# Shaping a nanobody against an Aeromicrobium protein

Our target is a Topo IIA-type catalytic domain-containing protein from Aeromicrobium, possibly just one domain of it.

Target sequence: MDDEAHEYTDDDVRRILERLHILQALHDALQRWREVTDVIHSSTSEKHARGRLREFMGFDDVQAQAVMDIQVRRATAEDRERIRRDLDRMKDELAIALEQRRRRRP

Starting nanobody: QVQLVESGGGLVQAGGSLRLSCAASGFTFRLNFMYWYRQAPGKEREWVAAILVLFGITEYADSVKGRFTISRDNAKNTVYLQMNSLKPEDTAVYYCYVNVSGQYWGQGTQVTVSA

Predicted complex (target, then binder):
């Protein structure tokens, strides 16, 4: 299989943005982990907790759900740093994609 | 279901201004590029401007740079094209466009610039 130069389509950029959207929420929530867990712990249901996280953190439904699914082990300093590095890497990929697309009409 | 509805076209004298709107629905507005294209009679449809909605990052065709501005209002799921210093050669049907796992076009709005 030949490796051709990869071109970023609108769908490719949307997928990058979707991943960034989730990673940003995970990062933000883990930076304020005590506050997030207090909101969840004081809520009457998962639905109630997601609604409160949307208001409290400015999340949408997809982000709030991803935060509800965070494994507790990801709250360690090492795992928070790994998420930050992943976020930075995805921002770099977006920058590459946008630069390539600037040279190509939609 | 993806829908794009343009408005704001009309007749204007050279040197004038118009503002086009494109109301969008049926997809996640903020996660997409949105585009304006135009087509003059007897010519191929040509790209005019693009915006990456989330960050407000814009790009323009050389023929409109400095005269046209694309913008958006996330609360209204609407993209705008502010057209200033209009020229007769800007006369065309203007189309809003998005590619969300397929190409979607609005019905278009006529812009006519008289000398």
């Amino acid at each position: 299989m030949d490796d051709e130069a990869h071109e970023y389509t609108d769908d490719d950029v949307r997928r990058i943005l979707e991943r960034l959207h989730i990673l940003q929420a995970l990062h933000d929530a883990l930076q304020r982990w005590r506050e997030v867990t207090d909101v969840i712990h004081s809520s009457t249901s998962e639905k109630h907790a997601r609604g409160r996280l949307r208001e409290f953190m400015g999340f949408d439904d997809v982000q709030a759900q991803a935060v509800m699914d965070i494994q507790v082990r990801r709250a360690t300093a090492e795992d928070r740093e790994r998420i930050r590095r992943d976020l930075d890497r995805m921002k770099d990929e977006l920058a590459i994609a946008l630069e390539q697309r600037r040279r190509r009409r939609p | 279901q993806v829908q794009l509805v343009e408005s704001g076209g009309g007749l204007v004298q050279a040197g004038g201004s118009l503002r086009l709107s494109c109301a969008a629905s049926g997809f996640t507005f903020r996660l997409n590029f949105m585009y304006w294209y135009r087509q003059a009679p007897g010519k191929e449809r040509e790209w005019v401007a693009a915006i990456l909605v989330l960050f407000g990052i814009t790009e323009y065709a050389d023929s409109v740079k400095g005269r046209f501005t694309i913008s958006r209002d996330n609360a209204k799921n609407t993209v705008y094209l502010q057209m200033n210093s209009l020229k007769p050669e800007d006369t065309a049907v203007y189309y809003c466009y998005v590619n969300v796992s397929g190409q979607y076009w609005g019905q278009g709005t006529q812009v006519t610039v008289s000398a």

The site is mostly helical, mixing hydrophobic residues such as V13, L17 and L98 with charged ones such as D10, D11, R14 and R101. Numbering runs sequentially along each chain, without an antibody scheme. Every structure and binding outcome here comes from computation rather than experiment. Each design is built on the best design so far and compared with it.

## 1. N99L

We begin in the binder's CDR3, where N99 rests against target D10. With N99L, predicted binding weakens sharply. No reliable pose emerges, though a purely hydrocarbon side chain may be a poor neighbor for aspartate. We keep N99.

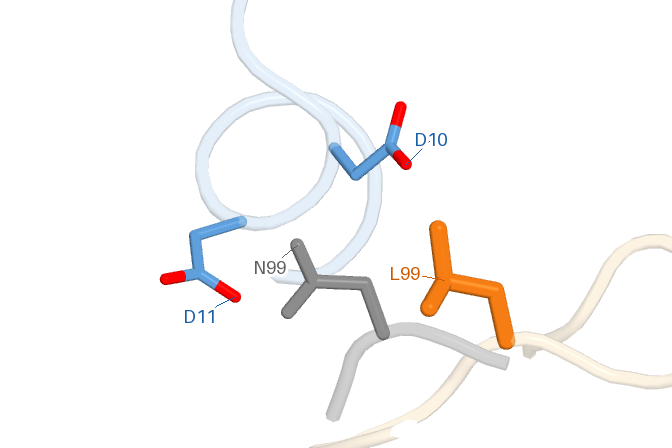
N99L beside target D10 and D11, with the old side chain gray, the new one orange and target residues blue. These views use one predicted model apiece and draw its polar contacts as dashes; the text follows the consensus of the predictions, so the two can differ.

## 2. L31D and S101Q

Binder L31 touches target L17, while binder S101 hydrogen-bonds to target R14 and, through its backbone, D11. If L31D and S101Q go ahead, the starting design is predicted to remain by far the better binder. The new contacts are uncertain. A charge beside leucine could be costly, but either mutation may be responsible.

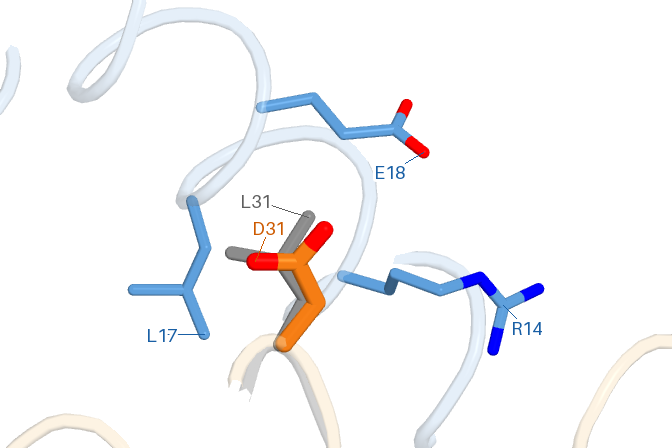
L31D, overlaid on the earlier pose, near target R14, L17 and E18.

## 3. L52I and I57F

In CDR2, L52 leans on target L98, which binder I57 only grazes. With L52I and I57F, the binder's modelled hold loosens greatly. Both positions stay hydrophobic, so shape may be the trouble, but we have no dependable pose to check.

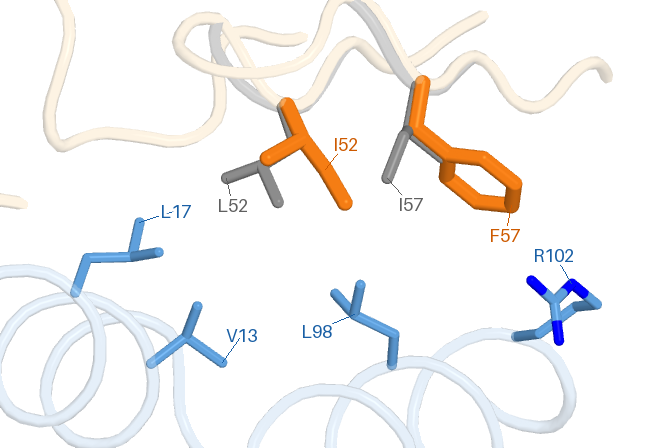
L52I and I57F, overlaid on the earlier pose, near target V13, L17, L98 and R102.

## 4. Y35K, F55V and N99K

Binder Y35 hydrogen-bonds to target D10 and R101; binder F55 and N99 meet target L94 and D10, respectively. With Y35K, F55V and N99K, computed binding falls steeply, leaving no clear pose. Lysines near an aspartate sound attractive, but any attraction apparently fails to offset what this combination gives up.

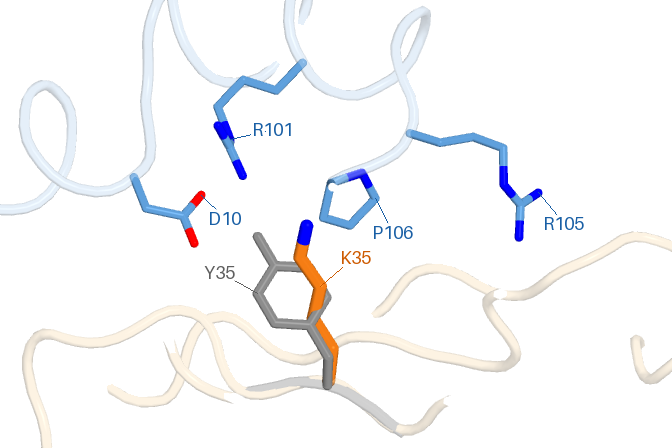
Y35K, overlaid on the earlier pose, near target D10, R101, R105 and P106.

## 5. L31Q

Now binder L31, which contacts target L17, changes alone. If we make L31Q, the starting design is expected to stay far ahead as a binder. Glutamine cannot be placed reliably, but its polar amide probably replaces leucine's hydrophobic contact poorly.

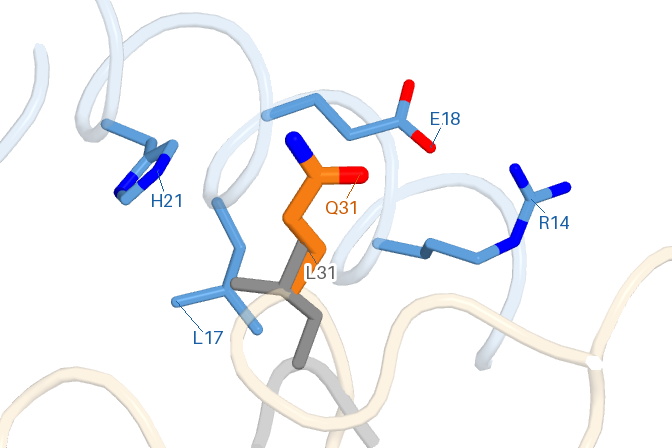
L31Q beside target R14, L17, E18 and H21.

## 6. L52T and V100W

Binder L52 sits against target L98, and binder V100 brushes target D11 and R14. With L52T and V100W, the predicted grip becomes much looser, and the pose is unresolved. Threonine may offer too little hydrophobic surface, or tryptophan may crowd CDR3. We still carry the starting design.

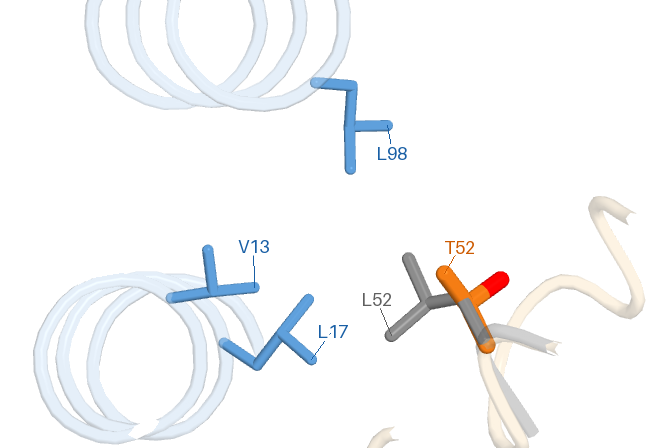
L52T, overlaid on the earlier pose, near target V13, L17 and L98.

## 7. L31Y, N99Y and V100I

Recall that binder L31 meets target L17, binder N99 meets target D10, and binder V100 makes only glancing contact. With L31Y, N99Y and V100I, predicted binding improves, and all three carry forward.

Y31 now spreads across target R14, L17, E18 and H21. Y99 reaches target D11 as well as D10, while I100 stays peripheral. Binder L52 and L54 gain contact with target L17 and H21, respectively, although binder S101 loses its hydrogen bond to target R14. Tyrosine's broad ring and polar tip plausibly suit this mixed surface, but we cannot credit any single mutation.

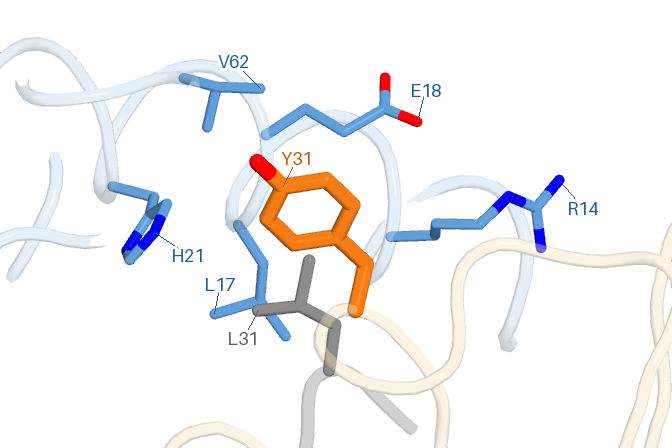
L31Y beside target R14, L17, E18, H21 and V62.

## 8. N32S

In CDR1, N32 hardly reaches target R14. If N32S goes ahead, the best design so far remains much the stronger predicted binder. No trustworthy pose results, and so faint an original contact does not explain the loss. N32 stays.

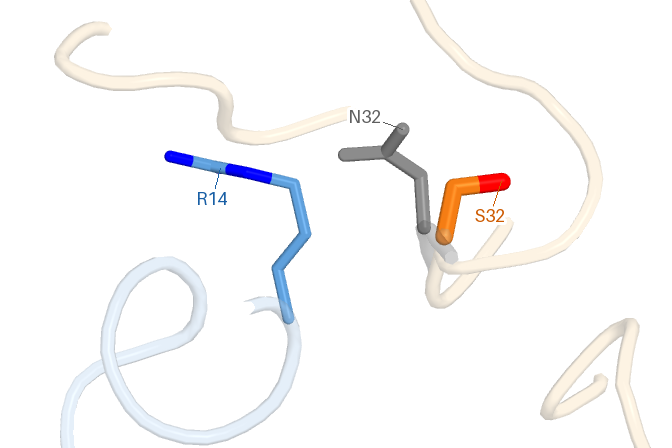
N32S beside target R14.

## 9. L52S, I100A and S101R

Binder L52 now lies against target L17 and L98. In CDR3, I100 skims target D11 and R14, and S101 hydrogen-bonds to that same aspartate. With L52S, I100A and S101R, the computed hold slackens greatly. Lacking a clear pose, we can only suspect lost hydrophobic packing, or repulsion between the new arginine and target R14.

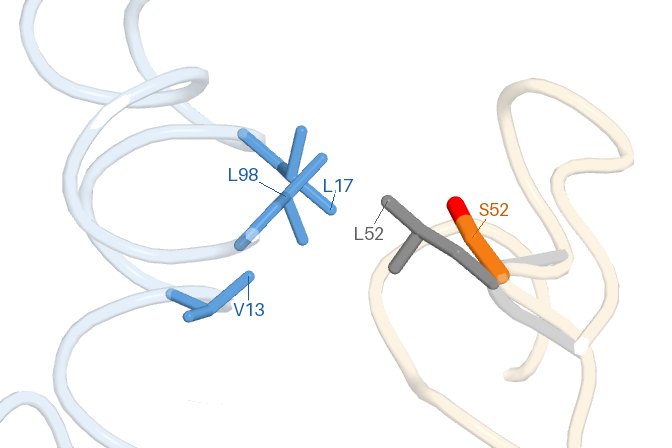
L52S, overlaid on the earlier pose, near target V13, L17 and L98.

## 10. Y35F, L52F and E59P

Binder Y35 hydrogen-bonds to target D10 and R101, binder L52 touches target L17 and L98, and binder E59 forms a salt bridge with target R105. With Y35F, L52F and E59P, modelled binding drops sharply. The pose is uncertain; the missing hydroxyl, the added bulk, the lost charge or proline's rigidity could each contribute.

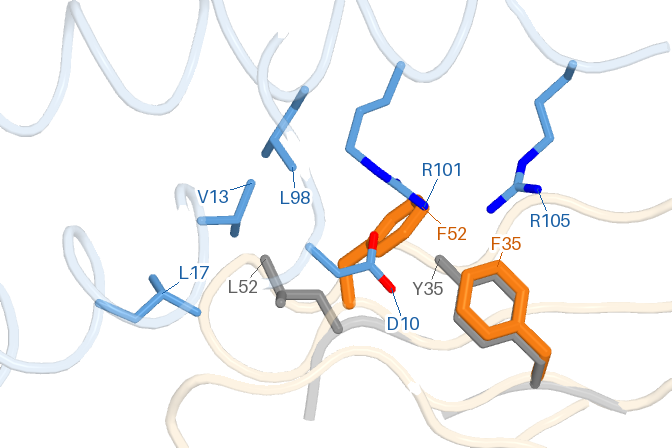
L52F and Y35F, overlaid on the earlier pose, near target D10, L17, L98 and R101.

## 11. F33Y, Y35Q and L54T

In CDR1, F33 nestles among target D10, V13, L98 and R101, near the hydrogen bonds of binder Y35. In CDR2, L54 contacts target L17 and H21. If we make F33Y, Y35Q and L54T, the best design so far is expected to bind far better than the variant. All three add polarity, which may undermine packing, though no reliable pose confirms it.

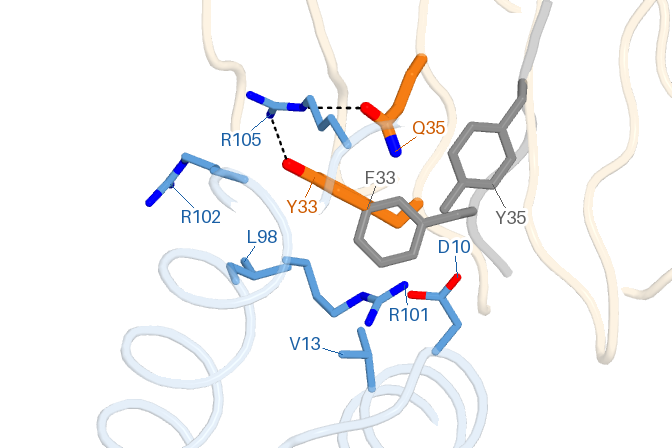
F33Y and Y35Q beside target D10, V13, L98 and R101.

## 12. F33L, Y35F and F55Y

Binder F33 and Y35 both meet target D10 and R101, while binder F55 lies along target L17, L20 and L94. With F33L, Y35F and F55Y, the predicted hold loosens markedly, leaving the contacts undefined. Possible causes include less surface at 33, lost hydrogen bonds at 35 and a hydroxyl among leucines at 55. We stay with design 7.

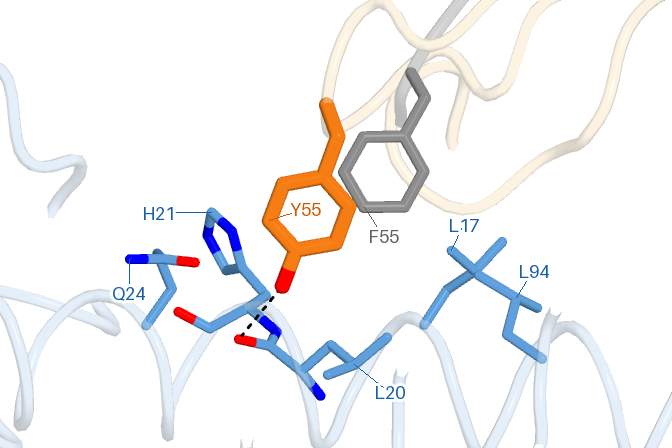
F55Y beside target L17, L20, H21, Q24 and L94.

## 13. F33W

Here binder F33 changes alone, in its place among target D10, V13, L98 and R101. With F33W, computed binding improves, and we keep the mutation.

W33 has the same neighbors, while binder L52 loses touch with target L98. The larger ring probably fills this space more completely, offering a broad face to hydrophobic side chains and arginine alike.

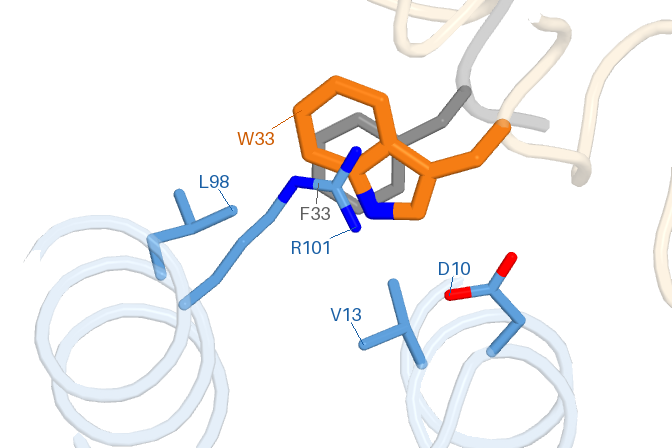
F33W beside target D10, V13, L98 and R101.

## 14. L52M and F55L

Binder L52 currently touches target V13 and L17, and binder F55 rests on target L17, L20 and L94. If L52M and F55L go ahead, the best design so far is outperformed in predicted binding, so both carry forward.

M52 keeps contact with target L17, while L55 only grazes target L17 and L94. Meanwhile, target R14 gains hydrogen bonds from binder N32 and the backbone of binder Y99. The thinner local contacts do not explain the gain; perhaps the pair lets the other loops settle more favorably.

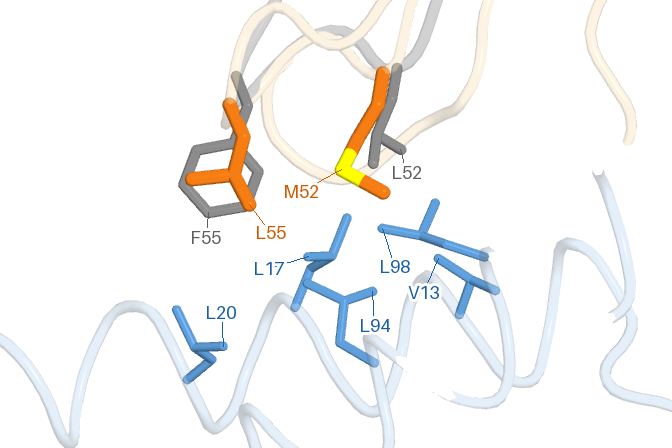
L52M and F55L beside target V13, L17, L20, L94 and L98.

## 15. Y35F and Y99W

Binder Y35 still hydrogen-bonds to target D10 and R101, and binder Y99 covers target D10 and D11 while its backbone bonds to R14. With Y35F and Y99W, the modelled grip weakens greatly, and no convincing pose remains. Losing the hydroxyl at 35 is a plausible cause, but tryptophan may also fit poorly at 99. Both tyrosines stay.

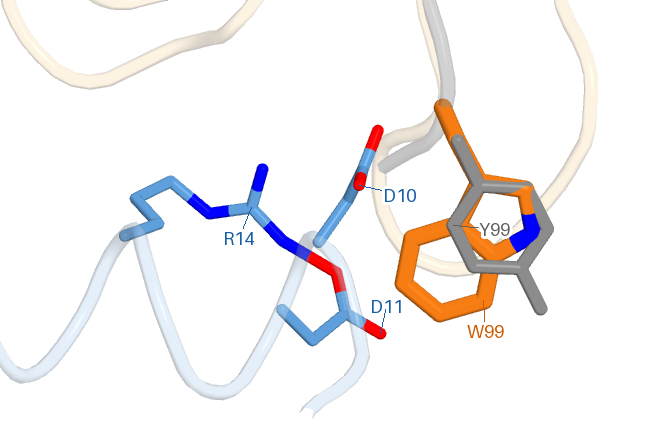
Y99W, overlaid on the earlier pose, near target D10, D11 and R14.

## 16. Y31L and W33F

Binder Y31 spans target R14, L17, E18 and H21, and binder W33 sits among target D10, V13, L98 and R101. With Y31L and W33F, which restore the starting residues, predicted binding weakens sharply. The pose is unresolved, but the result suggests that the larger CDR1 side chains, taken together, supply important packing.

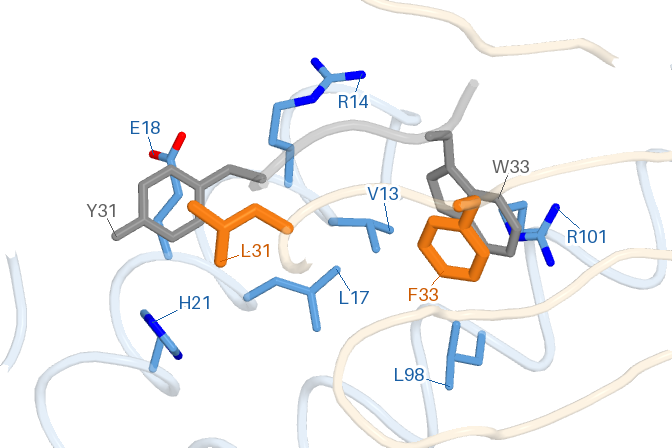
W33F and Y31L beside target V13, R14, L17, H21, L98 and R101.

## What this target wants from a binder

Design 14 is the overall best, carrying L31Y, F33W, L52M, F55L, N99Y and V100I. Its interface is confidently modelled, and its predicted binding is far better than the starting design's.

Final nanobody: QVQLVESGGGLVQAGGSLRLSCAASGFTFRYNWMYWYRQAPGKEREWVAAIMVLLGITEYADSVKGRFTISRDNAKNTVYLQMNSLKPEDTAVYYCYVYISGQYWGQGTQVTVSA

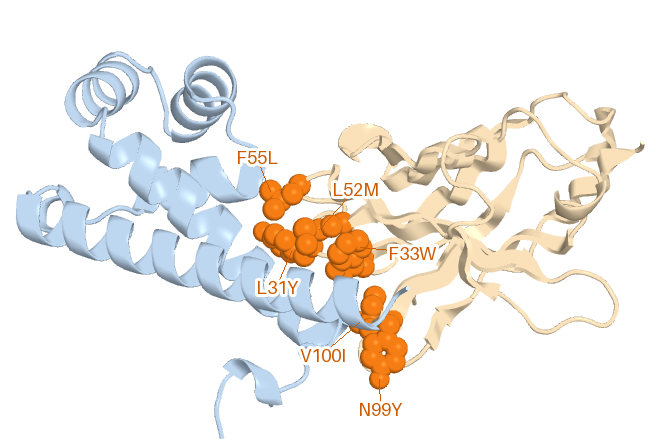
The whole final complex, with the target pale blue, the binder pale orange and side chains that differ from the start as orange spheres.

The predictions favor an aromatic core on the binder. Tryptophan at 33, against target V13, L98 and R101, is the only improvement shown in isolation. Tyrosines at 31 and 99 cover the mixed surface from target D10 to H21, although they arrive together with I100. Y35 links target D10 and R101, and every design replacing it fares badly, though always alongside other mutations.

Around that core, the predictions favor flexible or medium-sized hydrophobic side chains near target L17, as with binder M52, L54 and L55. They also favor keeping polar partners: binder N32 for target R14, and binder S101 for target D11. Binder R30 and E59 form salt bridges with target D60 and R101, respectively, though neither is tested alone.

The clearest things to avoid are glutamine at 31, serine at 32 and leucine at 99, each of which sharply weakens predicted binding by itself. Small polar residues at 52 and new charges at the interface also look unfavorable, but that evidence comes only from combined mutations.